The starting design was an 84-residue minibinder, modelled with three of its strands lying against a putative endonuclease from Alphaproteobacteria and with its helices adding further contacts.

Target sequence: MAGYTYIITNRKNGALYTGVTSEMSRRALEHRDGAGSKFAAKYGLYRLVYVEFHDEIDNAILREKRIKKWRRAWKIALIEESNPNWRDLFYELNC

Starting binder sequence: EDLDEMVDDIDQFVDEKFPGYEDAFIDMWTEDDKLIVAVFAGNSKYGSFKLPFKQIELPLDASSDEVKEAVEKAMDELVELLKQ

The predicted pose of the binder on its target:
């Protein structure tokens, strides 16, 4: 089963949260937000700035745990390597 | 001296004060002569995208104890939100 390691933020150089999911499509993410959308809209992060695919979700989980412990500067460098303008990748997911 | 050392100290404080919030996480940086602290109260019930979040702005010269007090207050508020 495939998995995705990702980073979300509220703005460029803002708060950074690292996560993992088995589904990284616009429809799947909208479905997850719908289950708690009112709460998440008020208090959650939402800009997807980094996504990394893994053929096996266990590797995505391991990667997520490693990145979560990284220094902030290293997380920023990782984001800017592929996404220097901190675009919201949610809208670039094929839909 | 080092924000990374202060983050580690605050993270340990949160782990001790809020057992059962294993996904709780602190992000901290300086911006515009302010100390910015982001507090995430992780919970497996909500999934990654829906983690409750608060951002705190403190003076650059805030002590470790002042940061801990602000973070504790933020965690109390986030925990209360998670109960809703």
């Amino acid at each position: 089963m495939a998995g995705y390691t990702y980073i979300i933020t509220n703005r460029k150089n803002g708060a950074l949260y690292t996560g993992v999911t088995s589904e990284m499509s616009r429809r799947a993410l909208e479905h997850r937000d719908g289950a708690g959308s009112k709460f998440a809209a008020k208090y959650g992060l939402y800009r997807l700035v980094y996504v990394e695919f893994h053929d096996e979700i266990d590797n995505a989980i391991l990667r997520e745990k490693r990145i979560k412990k990284w220094r902030r500067a290293w997380k920023i460098a990782l984001i800017e390597e592929s996404n220097p303008n901190w675009r919201d990748l949610f809208y670039e997911l094929n839909c | 001296e080092d924000l990374d050392e202060m983050v580690d100290d605050i993270d340990q404080f949160v782990d001790e004060k809020f057992p059962g919030y294993e996904d709780a996480f602190i992000d901290m940086w300086t911006e515009d002569d302010k100390l910015i602290v982001a507090v995430f109260a992780g919970n497996s019930k909500y999934g990654s995208f829906k983690l409750p979040f608060k951002q705190i702005e403190l003076p650059l010269d805030a002590s470790s104890d002042e940061v801990k007090e602000a973070v504790e207050k933020a965690m109390d508020e986030l925990v209360e939100l998670l109960k809703q």

On the binder's first strand, D27 and W29 met the target around L16 and R72, while E31 paired with target R11. Binder F40, L51 and F53 covered a largely hydrophobic patch formed by target A15, Y17, Y43 and L45. From the helices, D4 reached target R71 and L81 rested against target F39 and Y43.

Nothing was measured in an experiment: all structures and binding effects here are computed predictions. Each design was made from, and compared with, the best one so far, called the template.

The first swap, M28→T, replaced a first-strand methionine that only grazed target R72. The predicted effect was strongly negative, and the binder could no longer be placed reliably on the target. So faint a contact does not explain the loss; methionine may instead have supported the binder's own fold. The starting design remained the template.

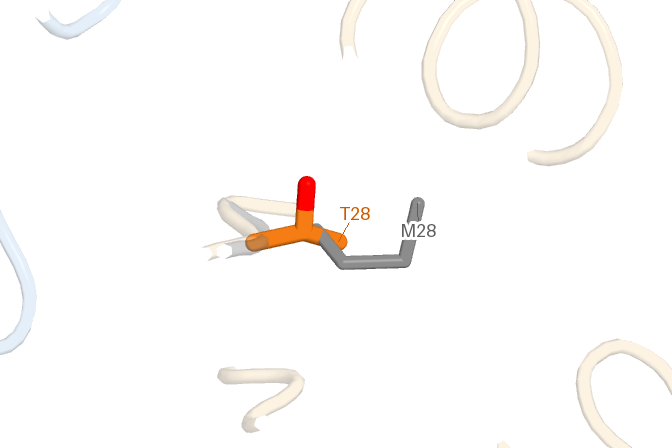
M28→T laid onto the earlier pose, with the old side chain gray and the new one orange; target residues, blue in close-ups, are too distant to be drawn here. The close-ups each come from a single predicted structure, whose polar contacts are dashed; a bond that most other predictions lack is treated as absent in the text.

On the third strand, S48→E put an acid in place of a serine that lightly brushed target Y6 and I8. The predicted effect was neutral, and the swap was not kept. Glutamate retained a faint contact with Y6. Elsewhere, binder F40 gained target L16, while binder K50 and P52 lost their packing. The new charge apparently found no useful partner.

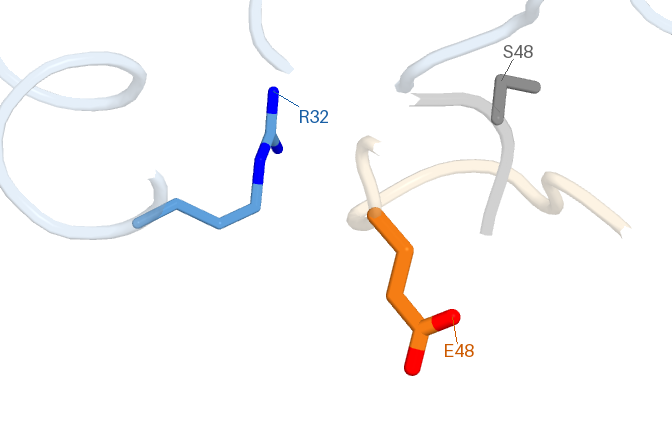
S48→E near target R32, with the old binder laid onto the new pose.

The next design combined D27→T, E31→D and K50→G. Binder D27 had formed a salt bridge with target R72 and a hydrogen bond to the backbone of target L16, E31 had paired with target R11, and third-strand K50 had lain against target D33 and A40, bonding to the D33 backbone. Together the swaps had a strongly negative predicted effect, leaving no dependable pose, and all were dropped. Several polar contacts were disturbed at once, and glycine tends to destabilize strands, so no single swap could be blamed.

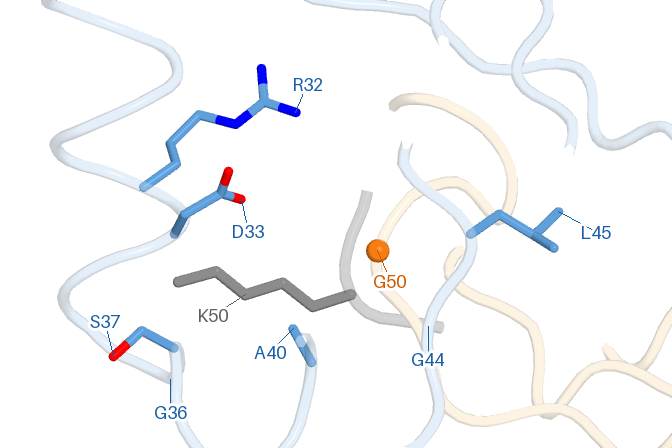
K50→G laid onto the earlier pose, near target R32, D33, A40 and L45.

E31→A, made alone, changed the first-strand glutamate that paired with target R11. Its predicted effect was negative, and the binder's placement became uncertain. Alanine offers neither charge nor reach toward that target loop, and either loss could have mattered. The template kept its glutamate.

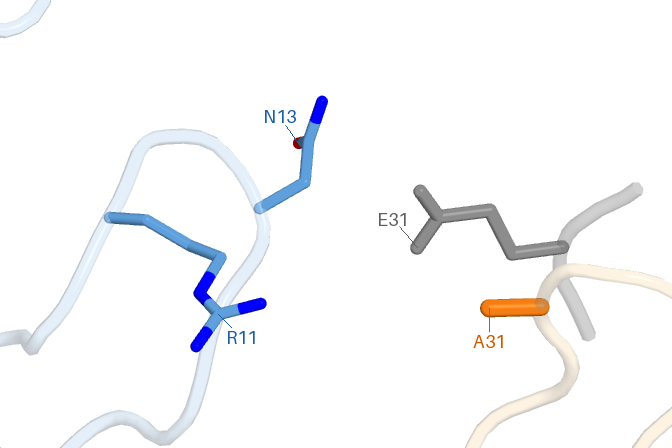
E31→A beside target R11 and N13.

F49→Y added a hydroxyl to a third-strand ring that sat against target Y6, I8, L29 and L48. The predicted effect was negligible, so the template stood. Tyrosine kept target L29 and L48 and exchanged the other partners for Y46 and F90. Either aromatic ring seemed acceptable here, with no evident benefit from the hydroxyl.

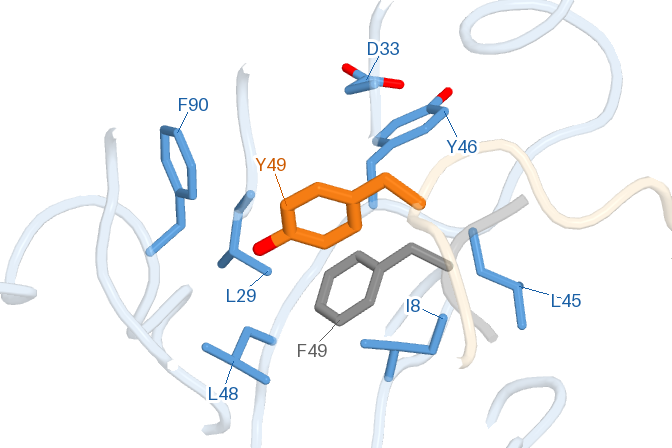
F49→Y among target I8, L29, Y46, L48 and F90.

D8→K, E31→L and F40→I came together. D8, on the first helix, had no lasting target contact, E31 had its salt bridge to target R11, and second-strand F40 lay on target A15, Y17 and L45. The predicted effect was negative, with no trustworthy pose to inspect, and none was retained. This was consistent with a role for E31, but the charge reversal or the missing aromatic ring could also have contributed.

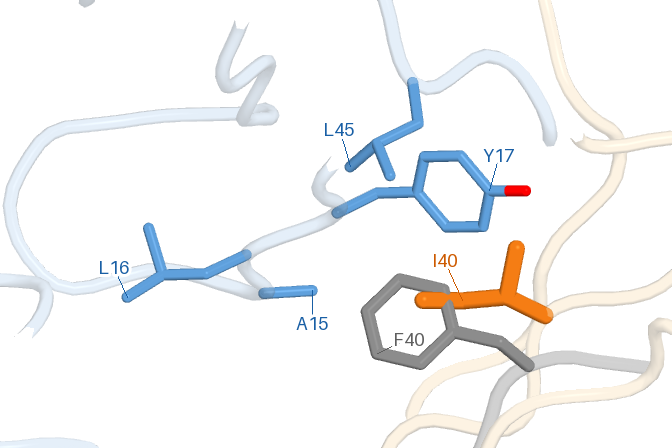
F40→I beside target A15, L16, Y17 and L45.

Another design joined F25→I, S48→E and F49→M. First-strand F25 had skimmed target L16, K68 and K75, S48 had brushed target Y6 and I8, and F49 had covered those two along with target L29 and L48. On balance the predicted effect was neutral, and the design was set aside. The binder shifted, bringing I25 against target Y17 and K68, while E48 had no lasting partner and M49 only grazed target R32. Binder K50 and P52 lost their packing, so gains on the first strand may have been offset on the third.

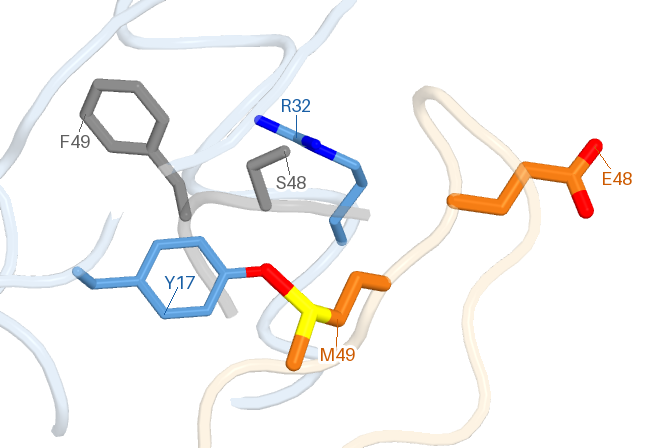
F49→M and S48→E near target Y17 and R32, with the old binder laid onto the new pose.

F25→Q put a polar amide in place of the ring that skimmed target L16, K68 and K75. The predicted effect was positive, and this design became the template. Glutamine lay against target Y17 and K68 and made a hydrogen bond to the backbone of T18. Binder D11 gained a salt bridge with target K69 and binder F40 reached target L16, although some contacts with target A40 and Y43 were lost. Glutamine probably suited the site because it could both pack and bond to the target's strand, something a purely hydrophobic side chain cannot do.

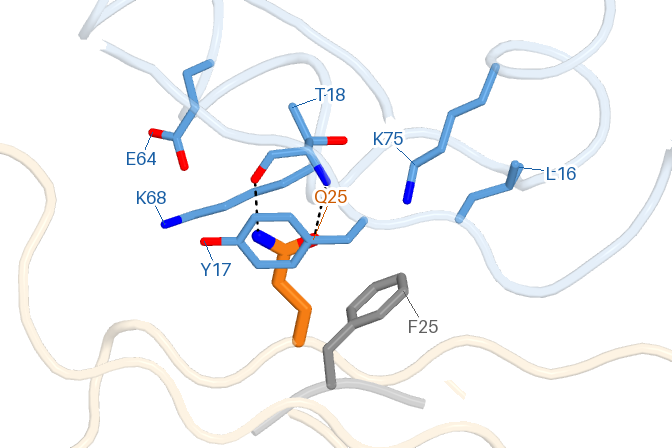
F25→Q among target L16, Y17, T18, E64, K68 and K75.

D11→V, Q25→K and F49→T were then made together. In the template, first-helix D11 paired with target K69, Q25 met target Y17, T18 and K68, and F49 now rested on target R27 and H31. The combination was strongly negative in its predicted effect and was discarded. No reliable pose emerged. Removing an acid beside target K69 and adding a lysine beside target K68 plausibly spoiled the charge match, though this could not be separated from the loss of the ring at position 49.

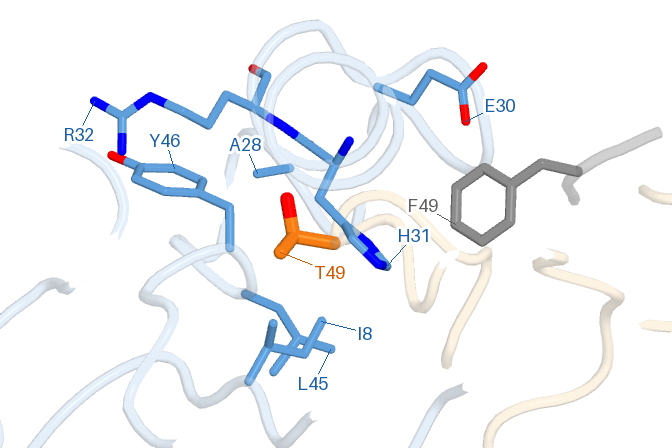
F49→T laid onto the earlier pose, near target I8, E30, H31, R32 and Y46.

F53→M exchanged the third-strand ring lying on target A15, Y43 and L45 for a flexible side chain. This had a positive predicted effect, and M53 joined Q25 in the template. Methionine itself made only light contact with target N10, A15 and Y46. Nearby, binder F40 traded target L45 for Y46, and the backbone of binder L51 formed a hydrogen bond to that same tyrosine. The benefit may therefore have been indirect, with a more yielding side chain letting its neighbours settle.

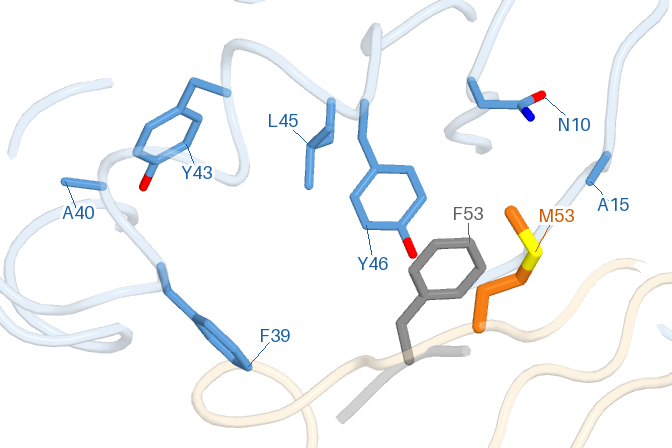
F53→M among target N10, A15, Y43, L45 and Y46.

The next design carried E31→Y, F40→I and F49→M. Binder E31 had paired with target R11, F40 had covered target A15, L16, Y17 and Y46, and F49 had bonded through its backbone to target D33. There was no appreciable predicted effect, and the swaps were not carried forward. Y31 found no stable partner, I40 sat on target Y17 and L45, and M49 kept the backbone bond while adding target Y6 and L29. Binder D23 and L51 also made new backbone hydrogen bonds. The R11 salt bridge was thus dispensable in this setting, perhaps because the added contacts made up for it.

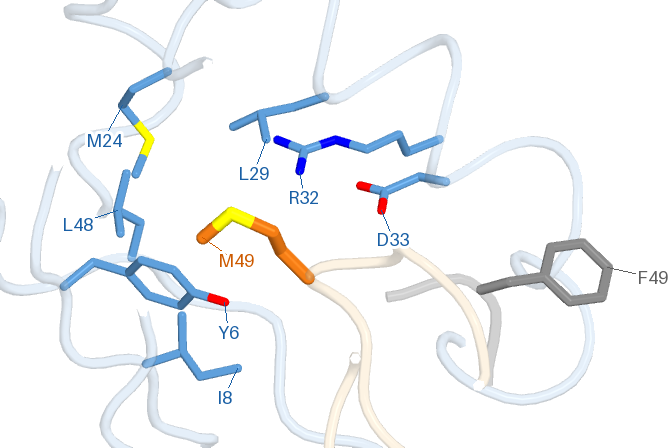
F49→M near target Y6, I8, L29 and D33, with the old binder laid onto the new pose.

L81→I altered a second-helix leucine that, in this template, no longer held a lasting contact with the target. The predicted effect was neutral, and leucine stayed. Isoleucine did not engage the target either, although binder Q55 gained a hydrogen bond to target N10. A conservative swap at a disengaged position presumably had little to act on.

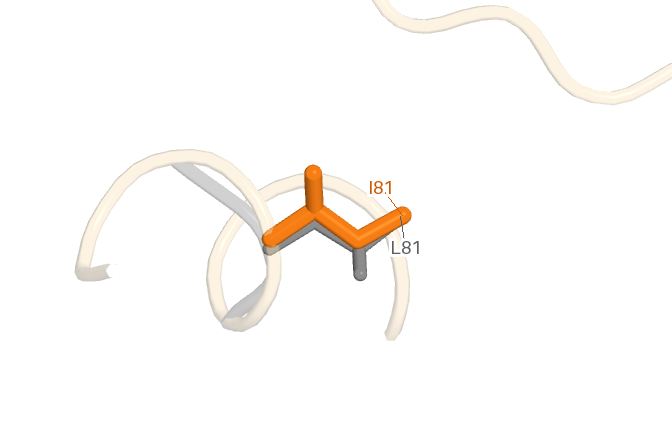
L81→I, with no target residue close enough to be drawn.

On the same helix, D76→N removed the charge from an aspartate that had no regular target partner. This left predicted binding essentially unchanged, and the template with it. Asparagine also stayed clear of the target, suggesting that this charge mattered little to the interface.

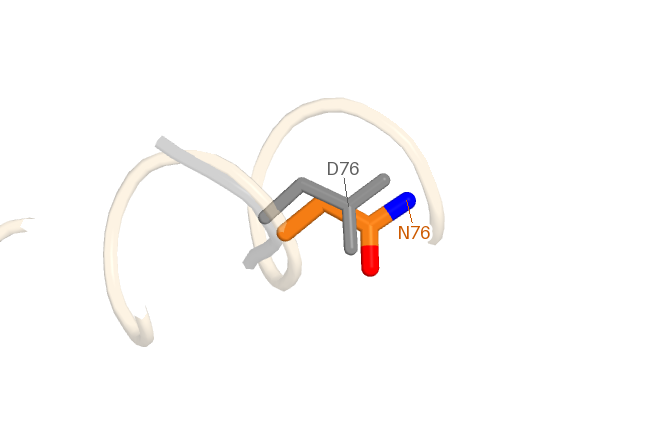
D76→N, with no target residue near enough to appear.

S48→R, K50→V and P52→L all fell on the third strand. In the template, S48 made a hydrogen bond to target D33, K50 leaned on target F39, and P52 grazed target Y46. Their joint predicted effect was neutral, and the design was not adopted. In a shifted pose, R48 formed a salt bridge with target E30 and binder F49 reached target Y17, but V50 only brushed target E30 and L52 remained loosely beside target Y46. The new charge pair may have been cancelled by the loss of the lysine's packing.

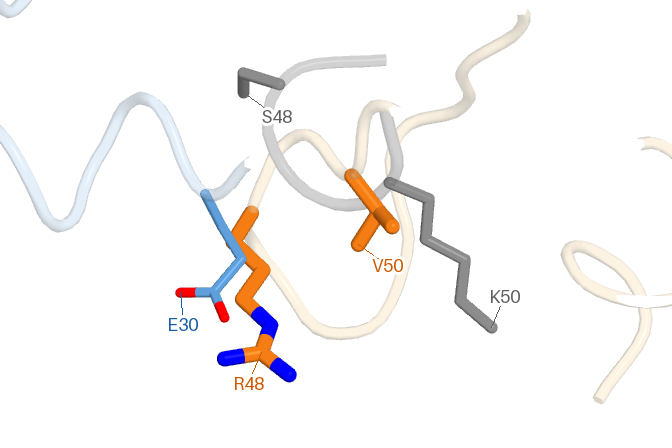
S48→R and K50→V near target E30, with the old binder laid onto the new pose.

D27→P replaced the first-strand aspartate that bonded to the backbone of target L16 and formed a salt bridge with target R72. Here the predicted effect was negative, so aspartate was retained. Proline kept only a slight contact with L16. It has no charge to offer the arginine and no backbone NH, and it fits poorly in strands, so both lost contacts and local distortion were likely causes.

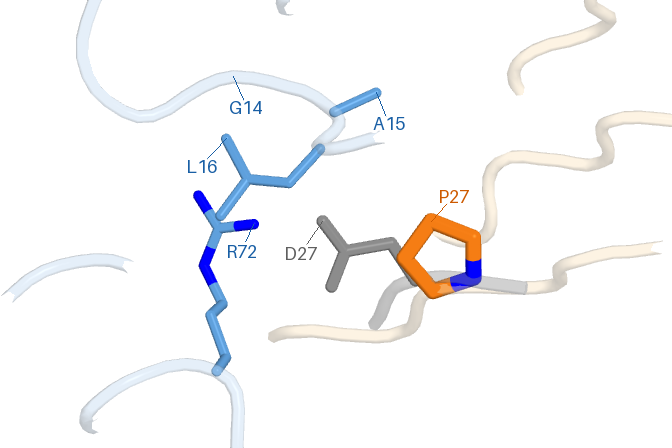
D27→P beside target G14, A15, L16 and R72.

In a binder loop, E22→R reversed the charge of a glutamate that just reached target K68. The predicted effect was negligible, and the swap was left behind. Arginine made no persistent contact. The position was probably too peripheral for its charge to count.

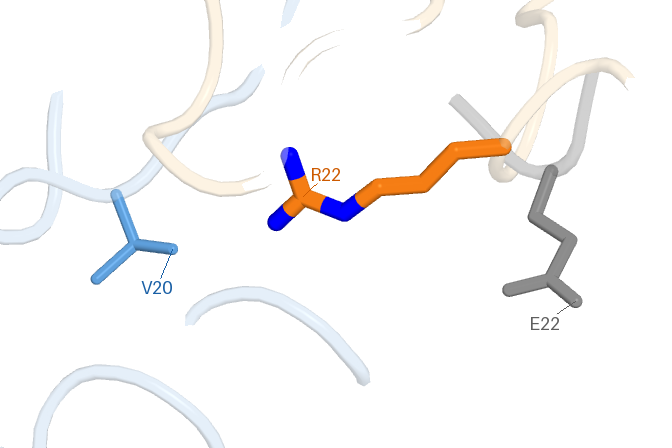
E22→R near target V20.

F40→L, S48→R and P52→L were combined next. Binder F40 had lain across target A15, L16, Y17 and Y46, S48 had bonded to target D33, and P52 had lightly touched target Y46. The predicted effect was positive, and all three entered the template. The binder shifted so that L40 sat on target Y17 and L45, R48 formed a salt bridge with target D33, and L52 nestled against target F39 and Y43. Binder F49 also gained target Y17, R27 and H31, while the backbone bond from binder L51 to target Y46 was lost.

Leucine plausibly suited the target's aromatic pair, as arginine suited its acid. However, R48 and L52 had already appeared in a neutral design, so the gain may have depended on adding L40, on keeping K50, or on the combination.

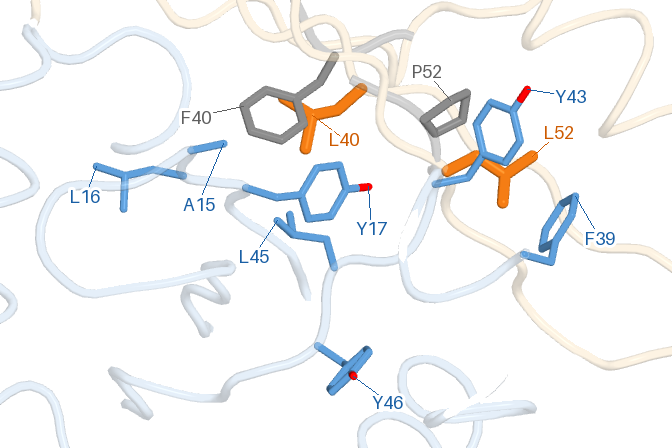
F40→L and P52→L among target Y17, F39, Y43, L45 and Y46.

P19→S changed a binder loop proline that had no lasting contact with the target. The predicted effect was neutral, and proline was kept. Serine likewise stayed off the target. Binder D8 and D15 gained salt bridges with target R71 and K69, and binder D23 bonded to target Y17, while binder L40 and E77 lost their packing against target L45 and Y43, respectively. These changes may simply have balanced out.

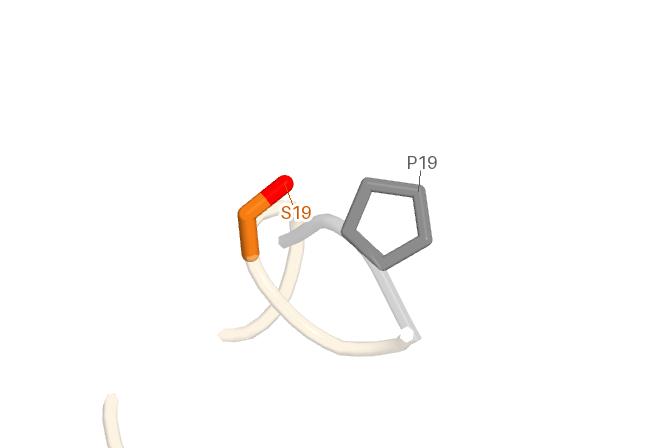
P19→S, with no target residue within drawing distance.

The best design overall carried F25→Q, F40→L, S48→R, P52→L and F53→M. Relative to the starting design, their combined predicted effect was strongly positive, and the interface was modelled with confidence.

Final binder sequence: EDLDEMVDDIDQFVDEKFPGYEDAQIDMWTEDDKLIVAVLAGNSKYGRFKLLMKQIELPLDASSDEVKEAVEKAMDELVELLKQ

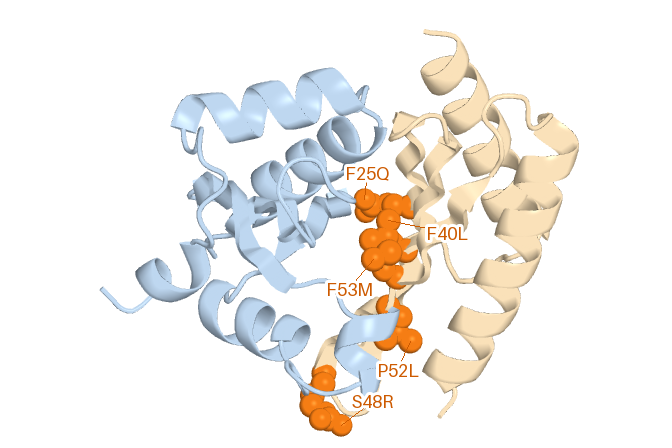
The whole final complex, with the target pale blue, the binder pale orange and the side chains that differ from the start shown as orange spheres.

For this target, the predictions favored a binder whose first strand bonded to the target's backbone, with glutamine at 25 reaching target T18 and aspartate at 27 reaching target L16. Binder W29, never varied, lay alongside on target G14, A15 and R72. Acids faced the target's basic residues, pairing binder D4 with target R71, D11 with K69, D27 with R72 and E31 with R11. Of these, only D27 and E31 were swapped singly. On the third strand the charges were reversed, with binder R48 meeting target D33.

The favored design also covered target Y17, F39, Y43 and L45 with mostly aliphatic side chains: leucines at binder positions 40, 51 and 52 and methionine at 53, supported by E77, L78 and L81 from the second helix. Position 49 tolerated phenylalanine, tyrosine or, in combined swaps, methionine. The predictions argued against proline at 27, threonine at 28 and removing the acid at 31 without compensating contacts. Less certainly, they argued against making the binder more positive near target K68 and K69. Swaps at positions with little or no target contact, such as 19, 22 and 76, brought no predicted benefit.